# A minibinder for a DUF1203 domain-containing protein

The target is a DUF1203 domain-containing protein from Pseudomonadota.

Target sequence: MAFRISGLCPTPFQAFYGLPDEELAARGIKRYTVDAQPGFPDRIEMKDAEVGQCVLLLNHVHQPANTPYRASHAIFVREGATQAYDAVDQIPESMRSRLLSLRAFSEDGMMIDADVAQGTALESVIMRMFANPAVNYIHAHNAKQGCYAGRIDRA

Starting binder sequence: RDLAELKSILEEVIAEAGDDDLTENERSALENFRDFAAFVLEHGDEELDDEDRRDIRAQIEAIDLNAEVILKRIDIDSGLREAFEEYRAQ

Here is the predicted structure of the unmutated complex.
């Protein structure tokens, strides 16, 4: 079985690129200039942003389904990103370096399985979850504070 | 800054605002912000590395900004608005 991990589409975020800080703040968004690595994992290209790049901190609704699992978290997106990460059978750098909570969802957005794994050992948990045909997709979150990290689909 | 105050303000806004005042995403966001503030109050420094602490600080900053955007859009009690403004001024 193959899996696909994808970053967020950059299109909705491109409207914010280059805006003055006060206009970003009016939309609940803050620009950071990256001053350390690791520490600023971008959700579009799915890698830690490099020192000197800018990231936008914004609230993202990662589970929009009309269920008890509807949820949002603040995420970083790299300002200027134009192409989302999208790869089959690969774990992106931003996930490999972290302890992750995997949450498996049915098509209607109900959570039907959950597990925790190091990003370097994620594939076996993904394959186990997708062995259940009721699982439609998987979300990865940081295991401690719960911040959204990425989406996993069957490929 | 004062997360107990933030949490209390969010609880009152969530209880006061009617379904017509908040979109479903806005209500979910305020509830998530309240719950994250509660999480930090209970677990702030437990077994967290420097990156985790940075993420928590960023989440709180995002909460402050996004709560402000939502509260400016909706009609809430003036006392709650003043309390939030005082919280933000800290």
């Amino acid at each position: 079985m193959a899996f696909r991990i994808s970053g967020l589409c950059p299109t909705p975020f491109q409207a914010f690129y280059g805006l003055p800080d006060e206009e970003l703040a009016a939309r609940g968004i803050k620009r950071y200039t990256v001053d350390a690595q690791p520490g600023f994992p971008d959700r579009i290209e799915m890698k830690d942003a490099e020192v000197g790049q800018c990231v936008l901190l914004l609230n993202h609704v990662h589970q929009p389904a009309n269920t008890p699992y509807r949820a949002s978290h603040a995420i970083f997106v790299r300002e200027g990103a134009t192409q989302a990460y999208d790869a089959v059978d690969q774990i992106p750098e931003s996930m490999r370096s972290r302890l992750l909570s995997l949450r498996a969802f049915s098509e209607d957005g109900m959570m039907i399985d959950a597990d925790v794994a190091q990003g370097t050992a994620l594939e076996s948990v993904i394959m186990r979850m997708f062995a259940n045909p009721a699982v439609n997709y998987i979300h990865a979150h940081n295991a401690k504070q719960g911040c959204y990290a990425g989406r996993i689909d069957r490929a | 800054r004062d997360l107990a105050e933030l949490k209390s303000i969010l609880e009152e806004v969530i209880a006061e605002a009617g379904d017509d005042d908040l979109t479903e995403n806005e209500r979910s966001a305020l509830e998530n912000f309240r719950d994250f503030a509660a999480f930090v109050l209970e677990h702030g420094d437990e077994e967290l590395d420097d990156e985790d602490r940075r993420d928590i600080r960023a989440q709180i900053e995002a909460i402050d900004l996004n709560a402000e955007v939502i509260l400016k859009r909706i009609d809430i009690d003036s006392g709650l608005r003043e309390a939030f403004e005082e919280y933000r001024a800290q």

All structures and outcomes here are computed rather than measured, and real binding may differ.

## The R98 and Q145 patch and its surroundings

The first mutant changes the starting binder by F to Q at position 33, F to Q at position 39 and E to D at position 51. Of the two, the mutant is the better predicted binder. The old phenylalanines rest against target N59 and Q145, whereas the glutamines only graze the target. D51 keeps the salt bridge to target R98, and its shorter side chain avoids the close approach of E51 to the like-charged target D48. Binder D55 trades its hydrogen bond with target Q145 for one with N142 and also pairs with R98. Better charge matching may explain the gain, though no substitution is tested alone. All three carry forward in the reference, the best design so far.

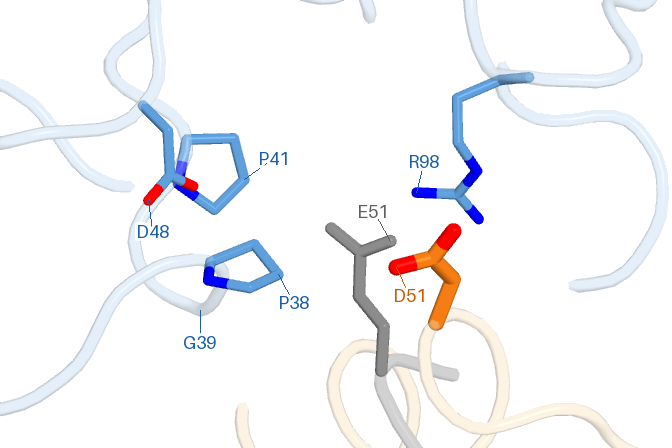
E to D at position 51 near target D48 and R98, with the old side chain gray, the new one orange and target residues blue. The close-ups each come from a single predicted structure, whose polar contacts are dashed; the text counts only contacts that most of the models share.

The next mutant has N to D at position 32, Q to K at position 33 and V to F at position 40. Against the reference, it is predicted to bind far more weakly, and the model cannot place it reliably. Binder N32 hydrogen bonds with target S72, including its backbone, while Q33 and V40 lie at the fringe. Aspartate lacks the donor group of asparagine, which could matter here, but the added lysine or bulky ring could also be responsible.

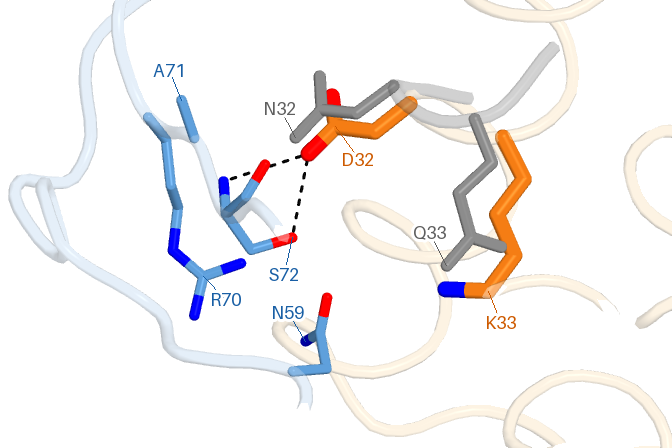
N to D at position 32 and Q to K at position 33, with target N59, R70 and S72.

In helix 3, D to R at position 55 comes with L to K at position 65. The modeled complex suggests that the pair greatly loosens binding, leaving no dependable binding geometry. In the reference, D55 pairs with target R98 and hydrogen bonds with N142, and L65 lies against target G28 and K30. Both substitutions would put positive charge beside a positive target residue, so repulsion is a plausible cause.

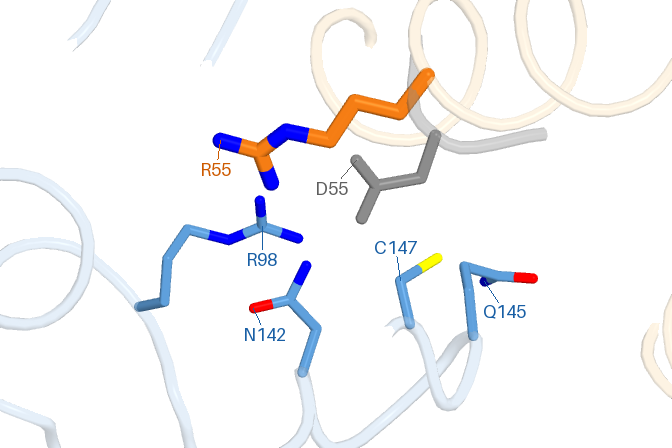
D to R at position 55, overlaid on the reference pose, with target R98, N142, Q145 and C147.

With F to H at position 36, I to H at position 56 and E to D at position 61, affinity will probably fall sharply. The local contacts look reasonable: H36 moves from target Q145 to hydrogen bonds with S72 and H73, H56 stays against Q145, and D61 keeps the bridge to target K30, though it loses L57. Elsewhere, binder D55 loses target R98, the backbone of binder E47 loses target K144, and binder D51 sits close to target D48. The new hydrogen bonds apparently do not make up for this disturbance.

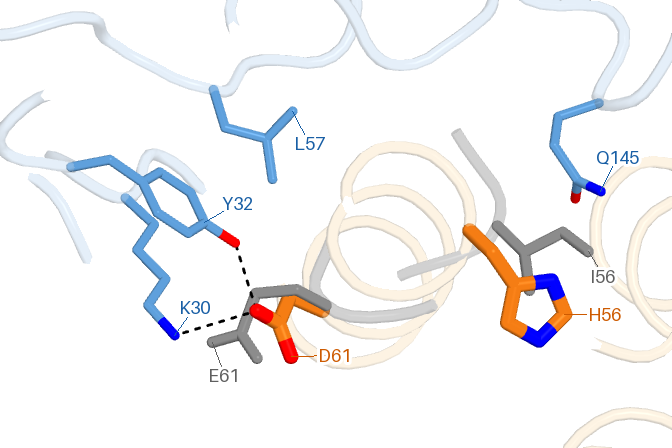
E to D at position 61 and I to H at position 56, with target K30, Y32, L57 and Q145.

Another mutant combines F to I at position 36 with L to I at position 48. Between it and the reference, the reference is by far the better predicted binder, and the mutant's placement is uncertain. Binder F36 leans on target Q145, which L48 only brushes. Isoleucine is still hydrophobic, but its branched shape may substitute poorly for the flat ring or alter the loop at 48.

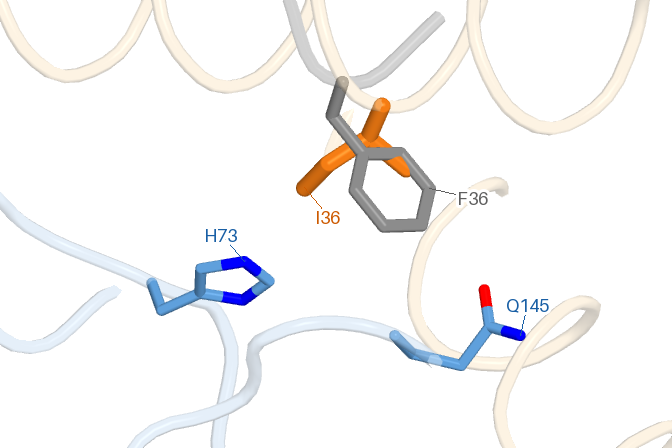
F to I at position 36, with target H73 and Q145.

## The R70 edge

Next come E to K at position 24, F to Y at position 36 and R to V at position 54. Compared with the reference, this mutant is expected to bind much more weakly, with no trustworthy complex. K24 turns a salt bridge with target R70 into a potential repulsion. Y36 adds a hydroxyl to the ring beside target Q145, and V54 removes the long side chain lying over target G39. Any of these could contribute.

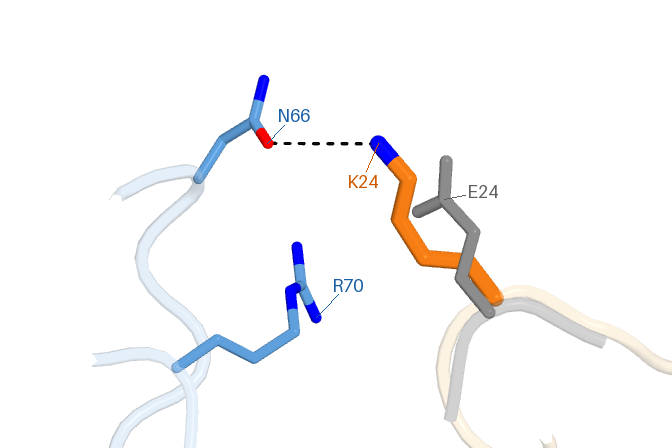
E to K at position 24, with target N66 and R70.

The following mutant has E to L at position 24 and N to D at position 25. The model suggests that this tightens binding. L24 makes no lasting contact, but D25 takes over the salt bridge to target R70, where N25 offers a hydrogen bond and a contact with V61. Binder F36 also gains target H73, and binder V69 reaches target A26. R70 therefore seems able to take its acidic partner from either position. Both substitutions enter the reference.

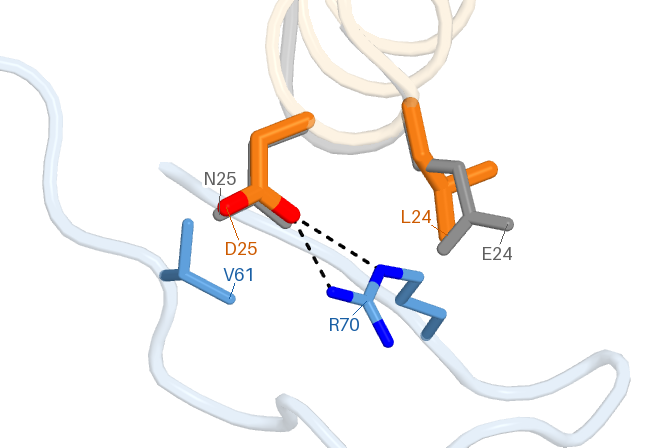
N to D at position 25 and E to L at position 24, with target V61 and R70.

## The outer helices

With I to L at position 14 and E to R at position 86, affinity will probably stay about the same. These positions, in helices 1 and 4, do not engage the target before or after, which likely explains why even a charge reversal is tolerated. The reference stays.

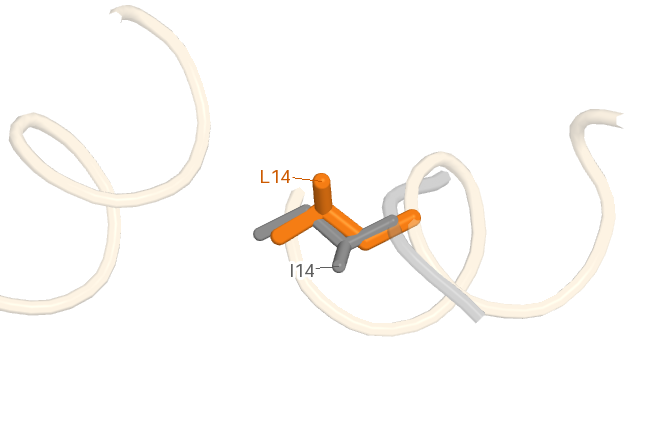
I to L at position 14, with no target residue near enough to draw.

## The strand from A71 to A74

One mutant pairs Q to E at position 59 with A to V at position 62. Neither it nor the reference is clearly the better predicted binder. Like the glutamine, E59 touches target H73 and hydrogen bonds with the backbone of A74. V62 extends the alanine's contact with target L57 and A74 to L58 and N59, while binder F36 loses target H73. There seems to be room for valine, but no net benefit, and neither substitution is kept.

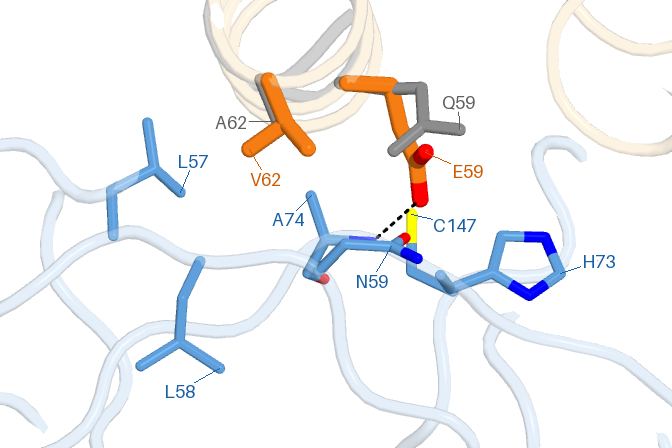
A to V at position 62 and Q to E at position 59, with target L57, L58, N59, H73 and A74.

Here S to T at position 28 and I to V at position 56 accompany Q to E at position 59. Mutant and reference are predicted to bind about equally. T28 hydrogen bonds with target R70, which the serine only skims, V56 retains target Q145, and E59 adds a hydrogen bond to target H73. However, binder N32 loses a hydrogen bond to target S72, and binder D52 leaves its bridge with target K144 to replace D51 at R98. Gains and losses may cancel, and the reference is unchanged.

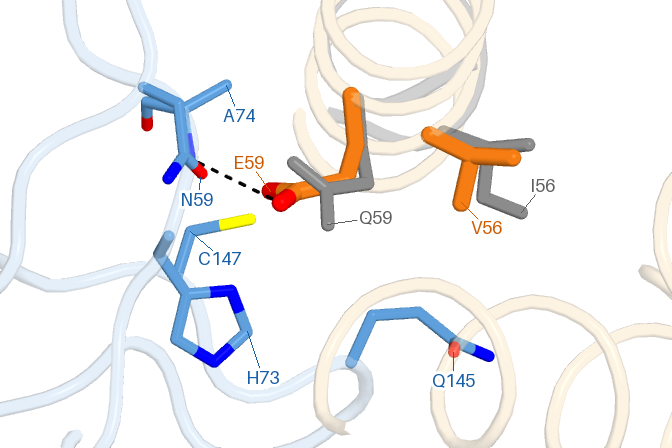
Q to E at position 59 and I to V at position 56, with target H73, A74 and Q145.

Q to E at position 59 appears again, now with D to S at position 2. The modeled complex suggests that this combination loosens binding. Position 2 stays clear of the target, E59 keeps its hold on target H73 and A74, and binder F36 loses target Q145. Since E59 also occurs in mutants predicted to match the reference, these contacts do not settle the cause.

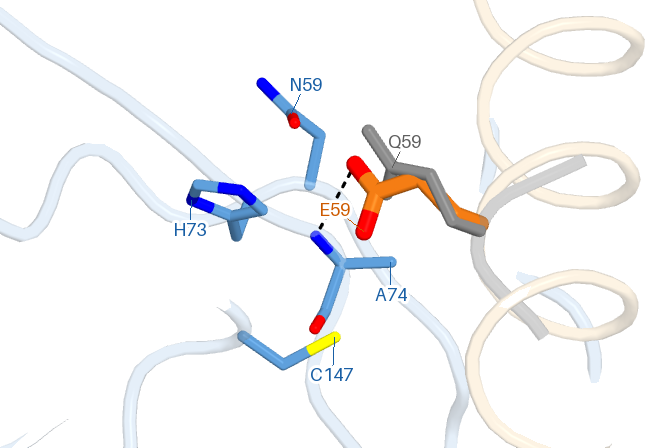
Q to E at position 59, with target N59, H73, A74 and C147.

Given N to S at position 32, A to L at position 67 and E to R at position 85, affinity is expected to hold roughly steady. S32 preserves the hydrogen bond to the backbone of target S72, although the other bond made by N32 is lost. Positions 67 and 85 remain off the interface. A small side chain able to donate a hydrogen bond may suffice at 32. None of these carries forward.

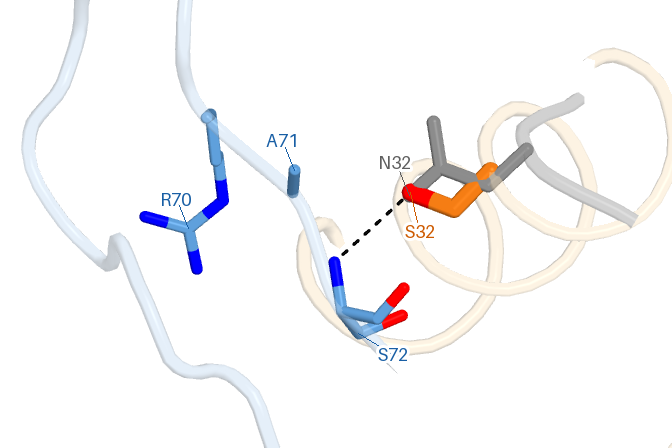
N to S at position 32, with target R70, A71 and S72.

## Along helices 2 and 3

This mutant has E to M at position 47 and D to E at position 55. Of the two designs, the reference is the better predicted binder. Position 47 hydrogen bonds with target K144 through its backbone, and methionine preserves that. The longer E55 pairs with target R43, giving up the links D55 makes to R98 and N142. This suggests that reach matters as well as charge at 55, though M47 may contribute.

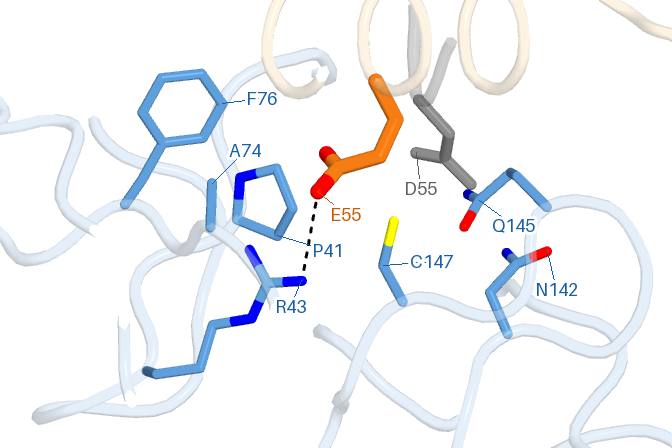
D to E at position 55, with target R43, N142, Q145 and C147.

Q to E at position 59 is now combined with E to G at position 61. Relative to the reference, the mutant is predicted to bind far more weakly and has no well-defined position on the target. Glycine removes the salt bridge to target K30 and the contact with L57, and it tends to destabilize helices. As E59 is tolerated in some other mutants, G61 is the likelier cause.

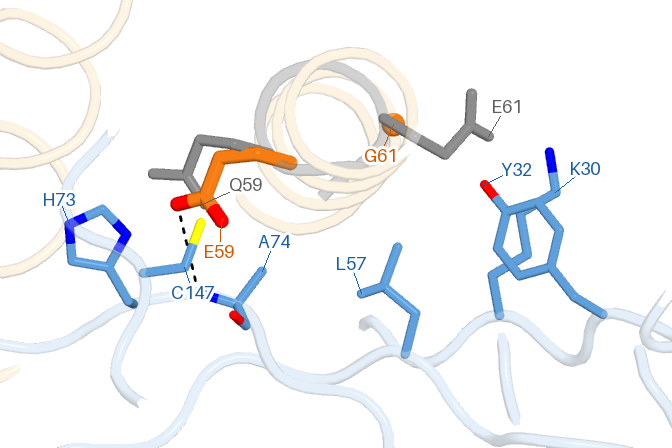
Q to E at position 59 and E to G at position 61, with target K30, L57, H73 and A74.

In helix 2, the substitutions are N to V at position 32, F to H at position 36 and V to I at position 40. The model suggests that they loosen binding severely, and it finds no convincing complex. The valine side chain cannot hydrogen bond with target S72, and histidine puts a smaller, polar ring where F36 meets target H73 and Q145. Position 40 is peripheral in the reference. Every mutant that replaces F36 fares badly in the predictions, but each carries other changes too.

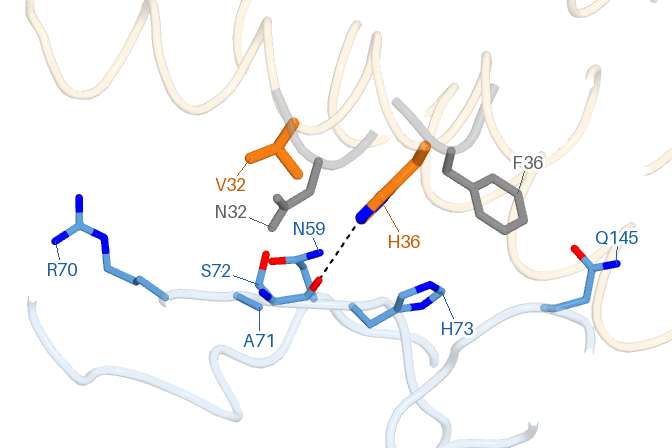
F to H at position 36 and N to V at position 32, with target S72, H73 and Q145.

With A to V at position 58 and V to Y at position 69, affinity will probably decrease. V58 touches target F76 as the alanine does, and Y69 spreads from target A26 onto R27 and G28. Meanwhile, binder L65 loses target G28, and binder N32 loses the backbone of target S72. The added bulk may nudge the binder out of its fit.

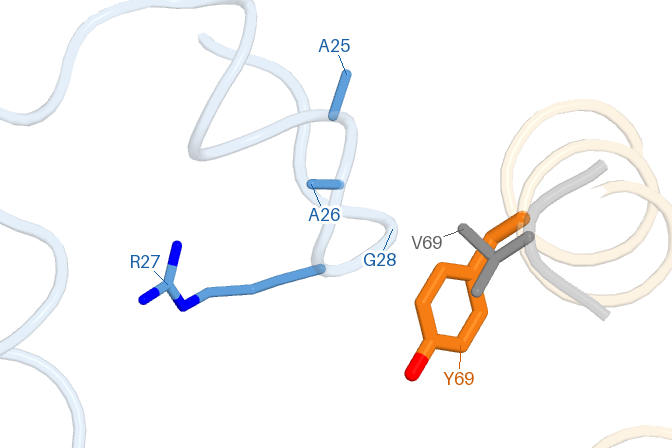
V to Y at position 69, with target A25, A26, R27 and G28.

A further mutant has Q to S at position 33 and E to M at position 61. Between the two designs, the reference is much the better predicted binder. S33 gives up only a faint contact with target N59. M61 rests on target Y32 but loses K30 and L57, and binder N32 no longer hydrogen bonds with target S72. The missing salt bridge probably matters, yet the earlier D61 mutant keeps it and still fares badly, so charge alone may not be enough.

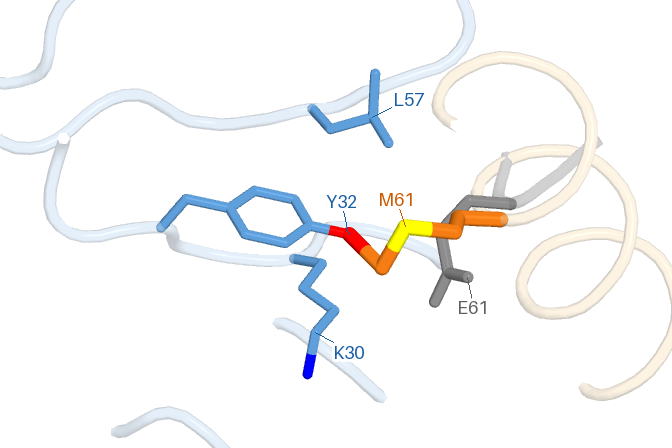
E to M at position 61, with target K30, Y32 and L57.

## What the target favors

The best design overall carries E to L at position 24, N to D at position 25, F to Q at positions 33 and 39, and E to D at position 51. It is predicted to bind far better than the start, with a confidently modeled interface.

Final binder sequence: RDLAELKSILEEVIAEAGDDDLTLDERSALENQRDFAAQVLEHGDEELDDDDRRDIRAQIEAIDLNAEVILKRIDIDSGLREAFEEYRAQ

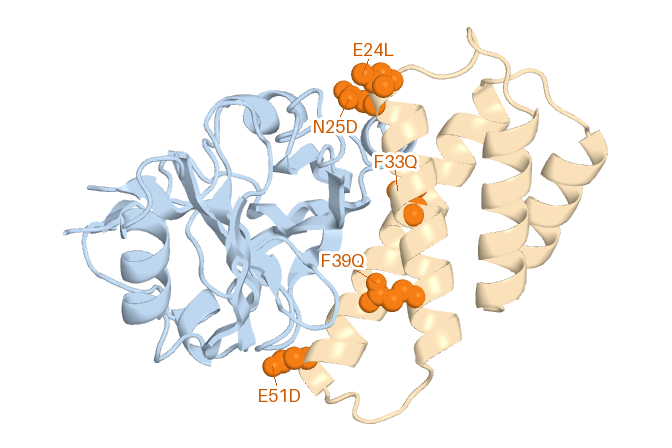
The whole final complex, with the target pale blue, the binder pale orange and side chains that differ from the start as orange spheres.

The predictions favor acidic binder residues facing the target's basic ones: D25 at R70, D51 and D55 at R98, D52 at K144 and E61 at K30. Length appears to count, with aspartate preferred at 51 and 55 and glutamate at 61.

Along the target strand, they favor a small hydrogen bond donor at binder position 32 for S72, phenylalanine at 36 against H73 and Q145, and glutamine at 59 for the A74 backbone, where glutamate brings no evident gain. Modest hydrophobic side chains at binder positions 56, 58, 62, 65 and 69 complete the interface.

Because the substitutions come in groups, these preferences are inferences. The predictions argue against positive charge facing target R70, R98 or K30, against replacing binder F36 or E61, and against enlarging 58 and 69 together. Extra contacts seem of little use when existing hydrogen bonds and salt bridges are lost in exchange.